Fitting a helical minibinder to an aromatic and polar site on a family I36 peptidase inhibitor

A site that mixes aromatic rings with polar loops makes conflicting demands on a binder. Its rings and aliphatic side chains offer surface that can be buried away from water, but each hydroxyl, amide or charge buried along with them needs a partner to replace the water it loses. The target considered here, a family I36 peptidase inhibitor from Streptomyces alkaliterrae, presents such a site, built from strands rich in tyrosine and valine and the loops around them.

The target sequence, which may represent one domain of the protein, is: MRIRKLAAVGAALTATLVFAGPAQAGTATVYGCKSGEVCVYKNGNSGPSFSTYGDWAPTSSSKYVTGNVIFNNGKRYPGFDHIRWEGHMGSDKYKGCLHYEETTTGMTHGSSVYSGSAITFTKMIWGKECGATEYGMQRR

The starting design, a minibinder of 66 residues, is: MVKVKVNLTLKSSVSKDEKEVVLQDLRFFIRRYEENPTERNRFELISFIGFALFLFGGSSSMIEIQ

Predicted complex (target, then binder):
């Protein structure tokens, strides 16, 4: 069924939609990372080499991913919007926690970790606010 | 009082739109560190600079004035 265009009604509805508020945190693709995802980057200018919307904890090392950056473009969702990650560089084990994308404070982008040496990531779990000793990148 | 200056020069091939997103984020991380100079906020600023240079290339320098 094809609906014909009604110009007068459309103009009024268009004016009403102009008052819609700005996009919420984590609603936009940023640096190639889709809204609600955490992303890993290993090749510059190509966008992420890996991303996940949900928890990621593979049981086989063949599924681990390697990269120099992990970036949280998560949406605000209390209790499930901070990403806790684990990884290693050779035998050296690392972990960290990253804050989500916030719009309530004027921020447009989430937190990231950059490492000059590539990290092999083994776990990424969504959870609550990062504790004072959990943020960034830490030896474990 | 902490005051931070970062000179971030991206490759000439980076688009105007991409550059503006990077500069908007840089200003945000600088402001957050200046307003609350915690080790967390410092780490996030330095990590963002590394991230931006990794993605887009170029150079940076950081000057901190107290």
């Amino acid at each position: 069924m094809r609906i014909r265009k009604l110009a007068a009604v459309g103009a009024a509805l268009t004016a009403t939609l102009v008052f819609a508020g700005p996009a919420q945190a984590g609603t936009a693709t940023v640096y190639g990372c889709k809204s609600g995802e955490v992303c890993v980057y290993k090749n510059g200018n190509s966008g992420p080499s890996f991303s996940t919307y949900g928890d990621w904890a593979p049981t086989s090392s063949s599924k681990y991913v390697t990269g120099n950056v992990i970036f949280n473009n998560g949406k605000r969702y209390p209790g499930f919007d901070h990403i806790r990650w684990e990884g290693h560089m050779g035998s050296d084990k690392y972990k960290g926690c990253l804050h989500y994308e916030e719009t309530t404070t004027g921020m447009t982008h989430g937190s990231s970790v950059y490492s000059g040496s590539a990290i092999t990531f083994t776990k990424m779990i969504w959870g609550k606010e990062c504790g004072a000793t959990e943020y960034g990148m830490q030896r474990r | 009082m902490v005051k931070v200056k970062v000179n971030l020069t991206l490759k000439s091939s980076v688009s105007k739109d991409e550059k503006e997103v990077v500069l908007q984020d840089l200003r945000f991380f600088i402001r957050r560190y200046e307003e609350n100079p915690t080790e967390r906020n410092r780490f996030e600023l330095i990590s963002f600079i590394g991230f931006a240079l990794f993605l887009f290339g170029g150079s940076s320098s950081m000057i901190e004035i107290q």

Every structure and every shift in binding described below is a computational prediction, not an experimental observation.

The binder meets the site with two helices. From the first, V21 lies against target Y31, D25 hydrogen bonds to target Y31 and H109, and F28 rests on target M107. The second brings R40, F43 and E44 toward target S111, V113, Y135 and G136, and then F48, F51, F54, L55 and F56 toward the region around target Y31 and Y41. Each step alters the working design, meaning the best one so far, and is judged against it.

The first step combines R40Q and F43L, which the model says are likely to diminish binding greatly. In the starting design, binder R40 lies against target Y135, and F43 against target V113 and G136. The variant cannot be placed reliably on the target, so its contacts are unknown. A charge and an aromatic ring are removed together, and their effects cannot be separated.

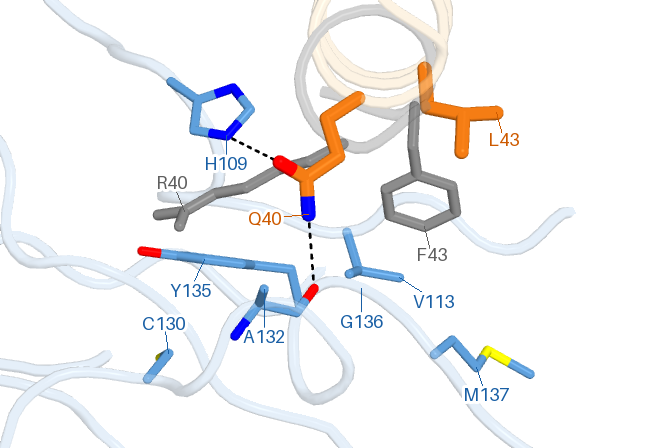
R40Q and F43L near target V113, Y135 and G136, with old side chains in gray, new ones in orange and target residues in blue. These views use one predicted model apiece and draw its polar contacts as dashes; only those that persist from model to model count as bonds in the text.

With V21A and F43L, the binder is predicted to associate far less readily than the working design. Alanine shortens the side chain that reaches target Y31, and once more no dependable arrangement of the complex emerges. F43L is common to both steps, which casts suspicion on the loss of that ring without isolating it.

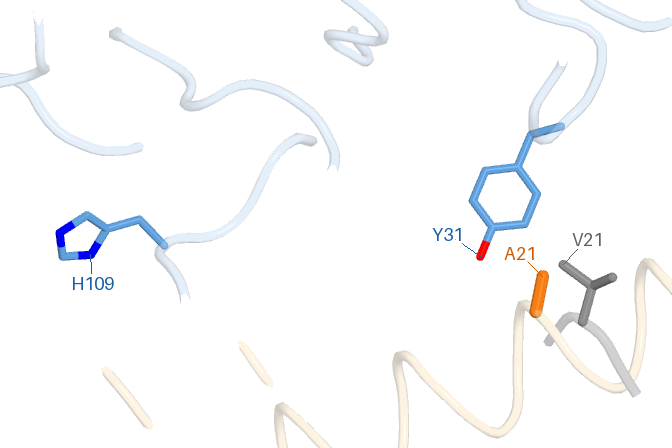
V21A beside target Y31 and H109.

The G50N variant is expected to bind the target better, and it becomes the working design. Glycine at this position in the second helix only grazes target Y114, whereas asparagine rests against it. The binder also shifts, bringing its F43 into contact with target Y135. A modest side chain plausibly fills space that glycine leaves empty, although the repositioning may contribute as well.

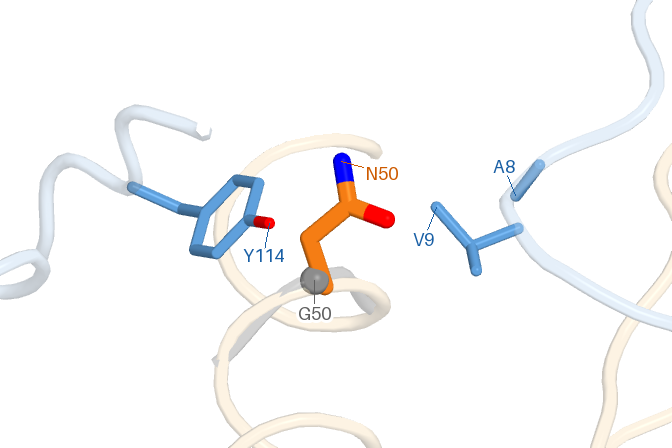
G50N with target Y114, A8 and V9, the old binder being overlaid on the new pose.

In silico, the affinity of a variant carrying F29K and F56Y improves over the working design, and both changes are carried forward. Binder F29 lies against target H109, while its lysine replacement only brushes the target loop from T108 to G110. Binder Y56 keeps the contact that phenylalanine makes with target Y31. As the binder moves, its D25 gains a hydrogen bond to the backbone of target H109, and its R40 forms a salt bridge with target E129. These distant polar gains may explain the result, but neither change can be credited alone.

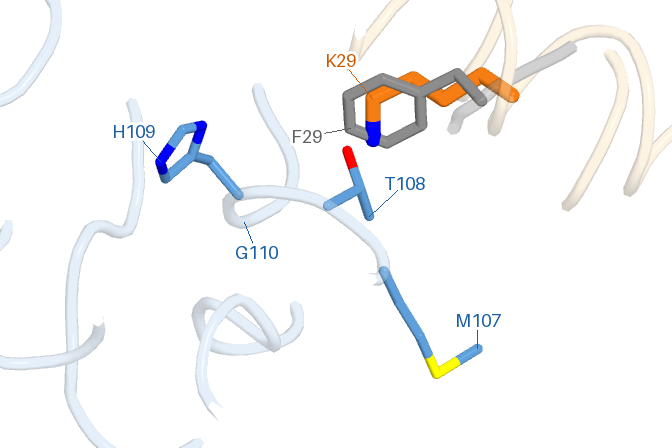
F29K beside target M107, T108, H109 and G110.

The model suggests that F51Y severely hinders recognition of the target. Binder F51 sits among target Y31, Y41, V69, F71 and S112, and with tyrosine there the model finds no trustworthy bound arrangement. The only addition is a hydroxyl at the tip of the ring. A reasonable inference is that this largely nonpolar pocket lacks either the room or a hydrogen-bonding partner for it.

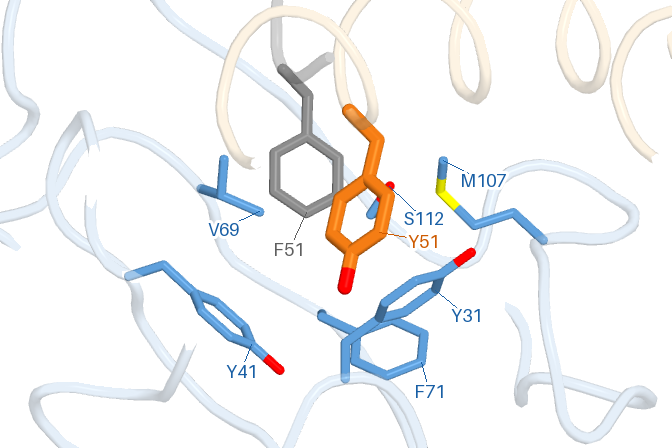
F51Y among target Y31, Y41, V69, F71 and S112.

If the binder undergoes R40T, its complex is predicted to form less readily, though with some doubt. Threonine still touches target Y135 but cannot reproduce the arginine's salt bridge with target E129. Elsewhere, binder R32 pairs with target E101 and binder E44 contacts and hydrogen bonds to target H99, while binder F28 leaves target M107. The new polar contacts may partly offset the losses, but the working design keeps its arginine.

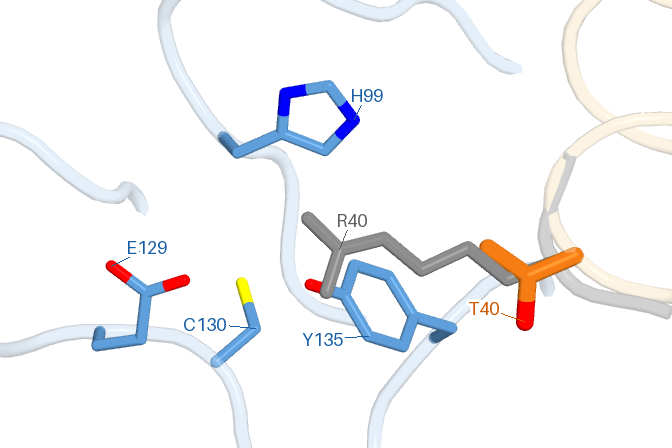
R40T near target H99, E129 and Y135.

According to the model, V22L together with D25L is likely to weaken binding sharply. In the working design, binder V22 touches target Y31, and D25 hydrogen bonds to target Y31, T108 and H109, including the histidine's backbone. The variant has no reliable placement. A leucine side chain can make none of the aspartate's bonds, which is an attractive explanation, but added bulk at position 22 could also be responsible.

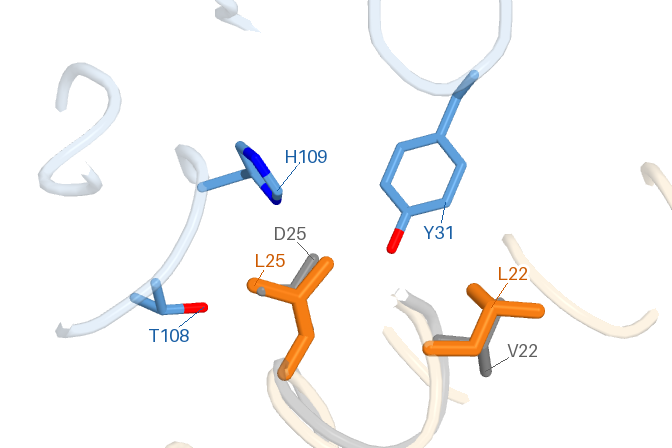
D25L and V22L near target Y31, T108 and H109, with the variant overlaid on the earlier design's pose.

The S47F variant is computed to associate much less readily than the working design. Binder S47 only skims target S112, V113 and Y114. Phenylalanine makes fuller contact with V113 and Y114, but binder F43, one helical turn away, loses its own contact with V113. The new ring appears to compete with an existing one, so a lightly occupied space is not necessarily a cavity that can be filled.

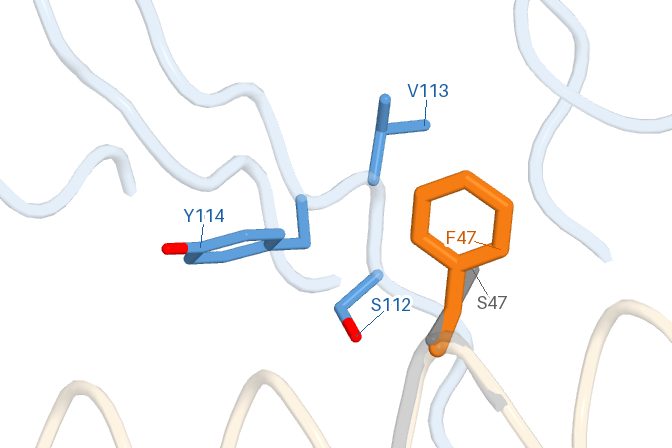
S47F facing target S112, V113 and Y114.

The V21Q variant is expected to bind the target worse. Like valine, glutamine lies against target Y31, and it adds a hydrogen bond to that residue through the binder's backbone. However, the binder shifts, and its D25 loses the bond to the backbone of target H109. The longer side chain seems to gain a local interaction at the expense of the fit further along the helix.

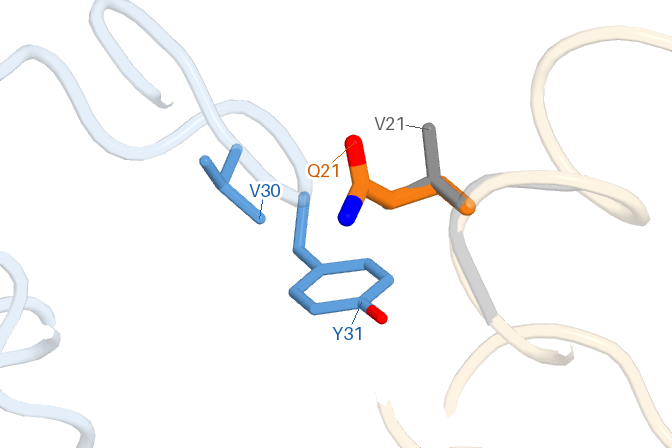
V21Q beside target V30 and Y31, with the old binder superimposed on the new pose.

The computed affinity of the R40Y variant probably declines relative to the working design. Tyrosine preserves the contact with target Y135 and hydrogen bonds to target H99 and S111. The salt bridge with target E129 disappears, and binder F43 no longer reaches Y135. As with threonine, neutral hydrogen bonds in this region seem to fall short of replacing the charge pair.

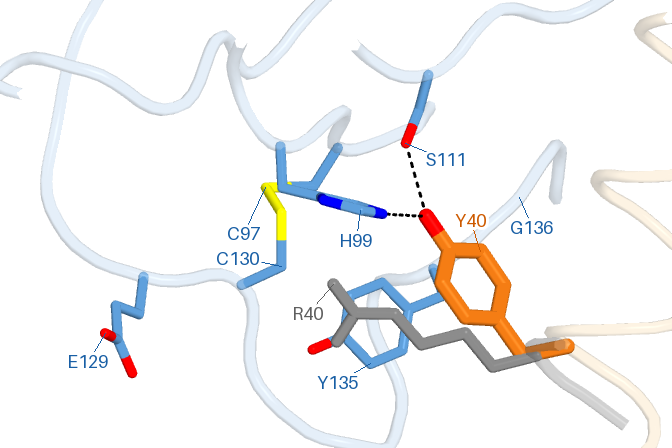
R40Y near target H99, S111, E129 and Y135.

The model suggests that L23Q enhances recognition of the target, and this variant becomes the working design. Neither leucine nor glutamine at this position in the first helix makes a persistent contact with the target. At a distance, binder L55 recovers the backbone-to-backbone hydrogen bond with target N45 that is present in the starting design. The effect is presumably indirect, and the contacts do not show how it arises.

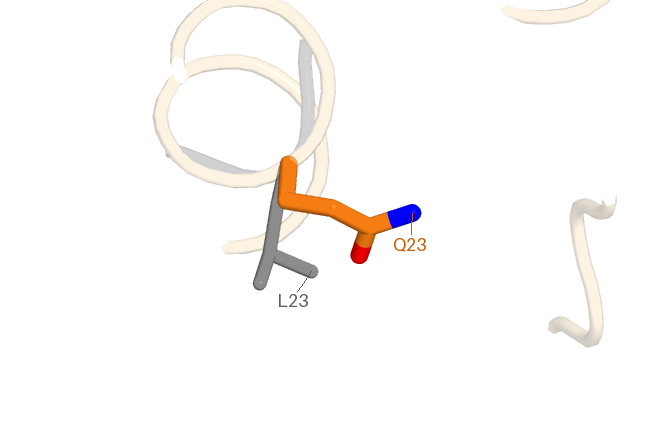
L23Q, with no target residue near enough to be drawn.

With F28Y, the complex is predicted to form about as readily as before. Either ring lies against target M107 and T108, although in the variant binder F43 loses touch with target Y135. Unlike the pocket around binder F51, this loop surface appears to tolerate a hydroxyl, perhaps because it can remain in water. With no advantage indicated, the working design retains F28.

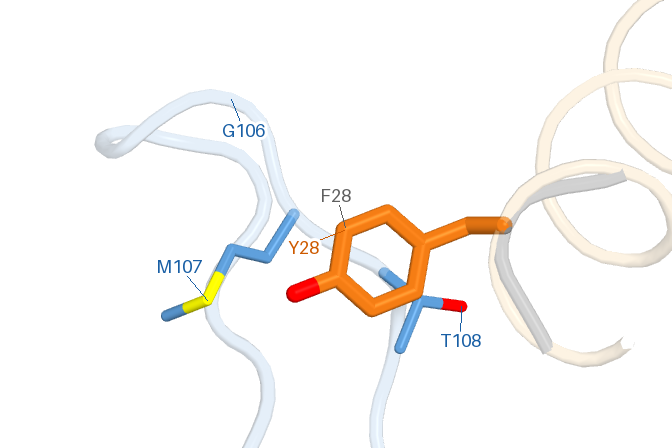
F28Y against target G106, M107 and T108.

On the model's account, V21L is likely to diminish binding greatly. Leucine keeps the valine's contact with target Y31 and extends to target V30, yet binder D25 loses its hydrogen bond to target T108 and binder K29 parts from the same residue. Both glutamine and leucine thus disturb the bonding of D25. Their polarities differ, so the shared problem is more plausibly length, which may ease the first helix away from the target loop.

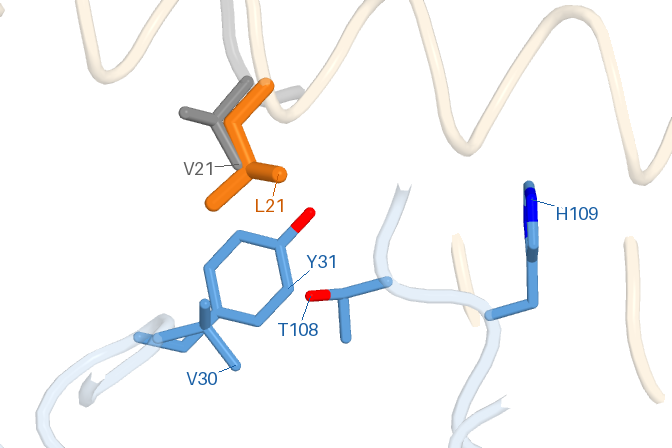
V21L near target V30, Y31, T108 and H109.

The R40F variant is predicted to associate far less readily than the working design. Phenylalanine rests against target H99 and Y135, and the salt bridge with target E129 is lost. The binder shifts, so that its F28 trades target M107 for T103, its K29 leaves target T108 and its F43 leaves target Y135, while its R32 pairs with target E101. Threonine and tyrosine also lack the charge but seem to cost less, which suggests that a wholly nonpolar side chain is especially ill suited here.

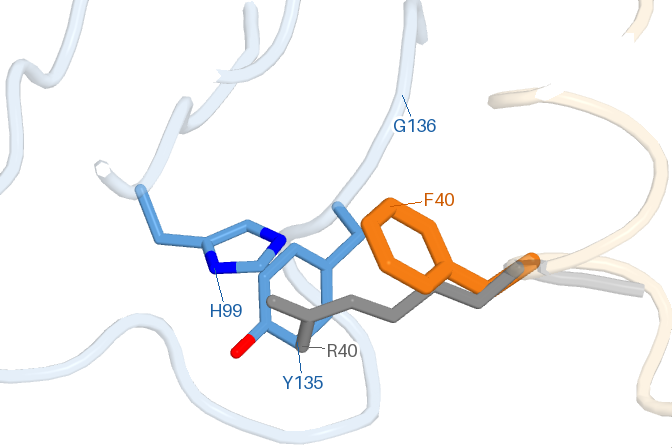
R40F near target H99, Y135 and G136, with the old binder overlaid on the new pose.

A variant with F43I and Y56Q is expected to bind much worse. Binder F43 spans target V113, Y135 and G136, whereas isoleucine reaches only Y135. Glutamine at position 56 gives up the tyrosine's contact with target Y31. The binder moves, and its L55 loses the backbone bond with target N45. An aromatic contact is diminished at each end of the second helix's binding face, and the cost cannot be divided between them.

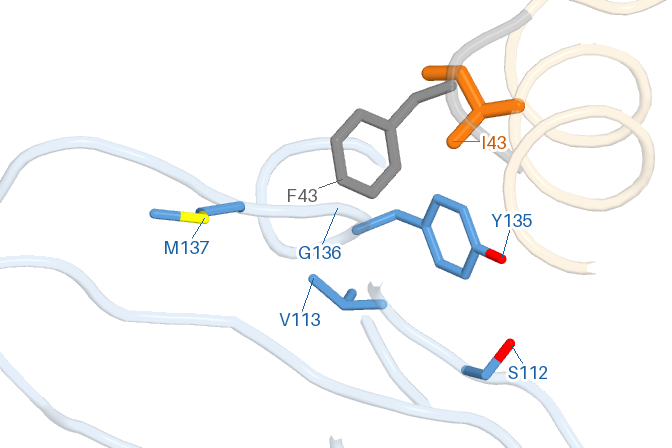
F43I near target V113, Y135 and G136.

In silico, the affinity of the F43N variant falls far below that of the working design. Asparagine maintains none of the ring's contacts with target V113, Y135 and G136, and binder R40 loses its salt bridge with target E129. This single change shows that position 43 matters in its own right. The paired changes involving leucine and isoleucine are consistent with a need for a broad, flat ring, which may also help to position the nearby arginine.

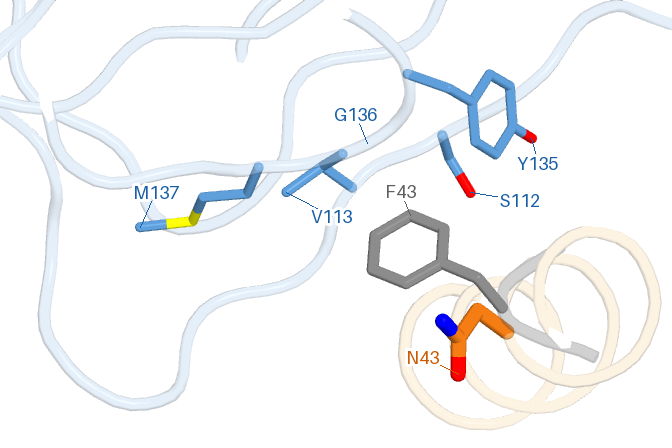
F43N facing target V113, Y135 and G136.

The model indicates that F51Y with Y56F strongly hinders recognition. The variant cannot be placed with any assurance, so it is unknown whether the contacts of binder F51 in its pocket, or of Y56 with target Y31, survive. F51Y alone has a similarly large effect on an earlier working design and is sufficient as an explanation. Little can therefore be learned here about restoring phenylalanine at position 56.

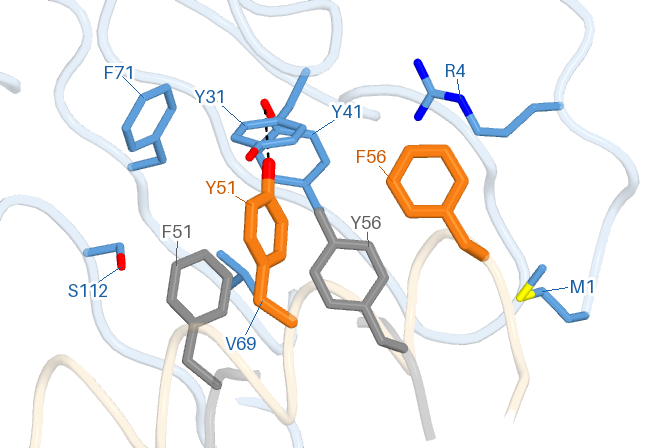
F51Y and Y56F with target Y31, Y41, V69, F71 and S112.

If the binder undergoes L55F, its complex is predicted to form far less readily. Leucine lies against target Y31 and Y41 and shares a backbone hydrogen bond with target N45. Phenylalanine touches all of these and target G47 as well, but that bond is absent. In the first helix, V21 and V22 lose target Y31 and D25 loses its bond to target T108, although F28 gains contact with target T103. Because both helices converge on Y31, extra bulk on one plausibly displaces the other.

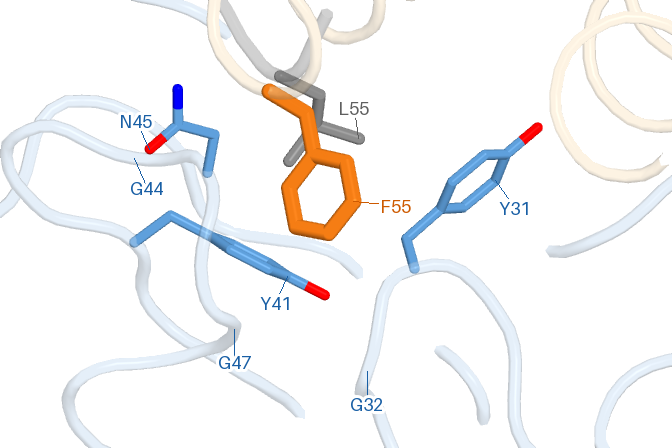
L55F among target Y31, Y41, N45 and G47.

From what the model says, S47Q with F54K is likely to weaken binding greatly. Glutamine replaces the serine's glancing contacts, resting against target Y114 and hydrogen bonding to its backbone. Binder F54 covers target Y41, K42, N43, G44, N68, V69 and Y114, whereas lysine keeps only the contact with Y114 and adds a backbone bond with G44. Binder R40 exchanges its salt bridge with target E129 for a bond to the backbone of target G131. Binder L55 gains target S46, but F28 and K29 lose target M107 and T108, respectively. Removing the ring is a plausible cause, though crowding at position 47, as inferred for phenylalanine, cannot be excluded.

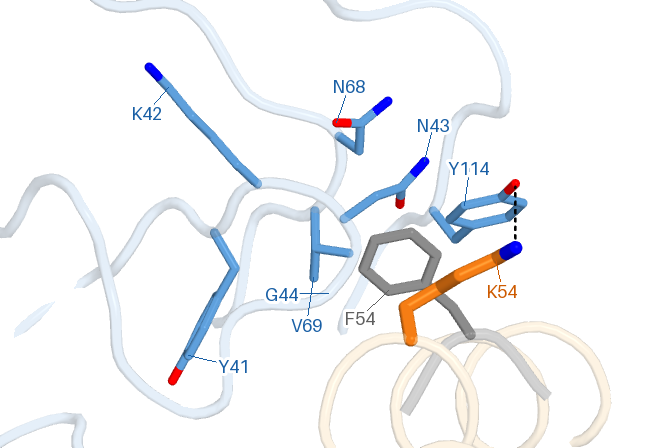
F54K near target Y41, K42, N43, G44, N68, V69 and Y114.

The best design overall carries G50N, F29K, F56Y and L23Q. It is predicted to bind far better than the starting design, and its interface is modelled with confidence.

Its sequence is: MVKVKVNLTLKSSVSKDEKEVVQQDLRFKIRRYEENPTERNRFELISFINFALFLYGGSSSMIEIQ

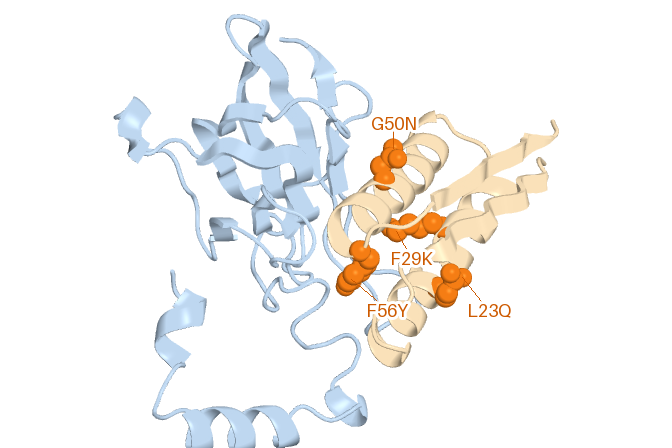
The whole final complex, with the target in pale blue, the binder in pale orange and side chains that differ from the starting design as orange spheres.

For this target, the predictions favor a binder anchored by phenylalanines on its second helix. Binder F51 fills the pocket lined by target Y31, Y41, V69 and F71, and F43 spans target V113, Y135 and G136. Binder F54 covers a broad patch beside target Y41 and Y114, though its importance is not tested alone. Around target Y31, the preference is for moderate size, with valine at binder position 21 and leucine at 55, alongside the aromatic contacts of F48 and Y56.

The favored polar contacts are arginine at binder position 40, opposite target E129, and probably aspartate at 25, bonded to target Y31, T108 and H109. Position 47 does best with its small serine, position 50 prefers asparagine to glycine, and position 28 accepts phenylalanine or tyrosine. Glutamine at 23 is favored without touching the target, while K29 and Y56 are supported only as a pair. The predictions argue against a hydroxyl on the ring at 51, removal of the ring at 43, a neutral side chain at 40, and added bulk at 21, 47 or 55, where a new local contact comes at the cost of established ones elsewhere.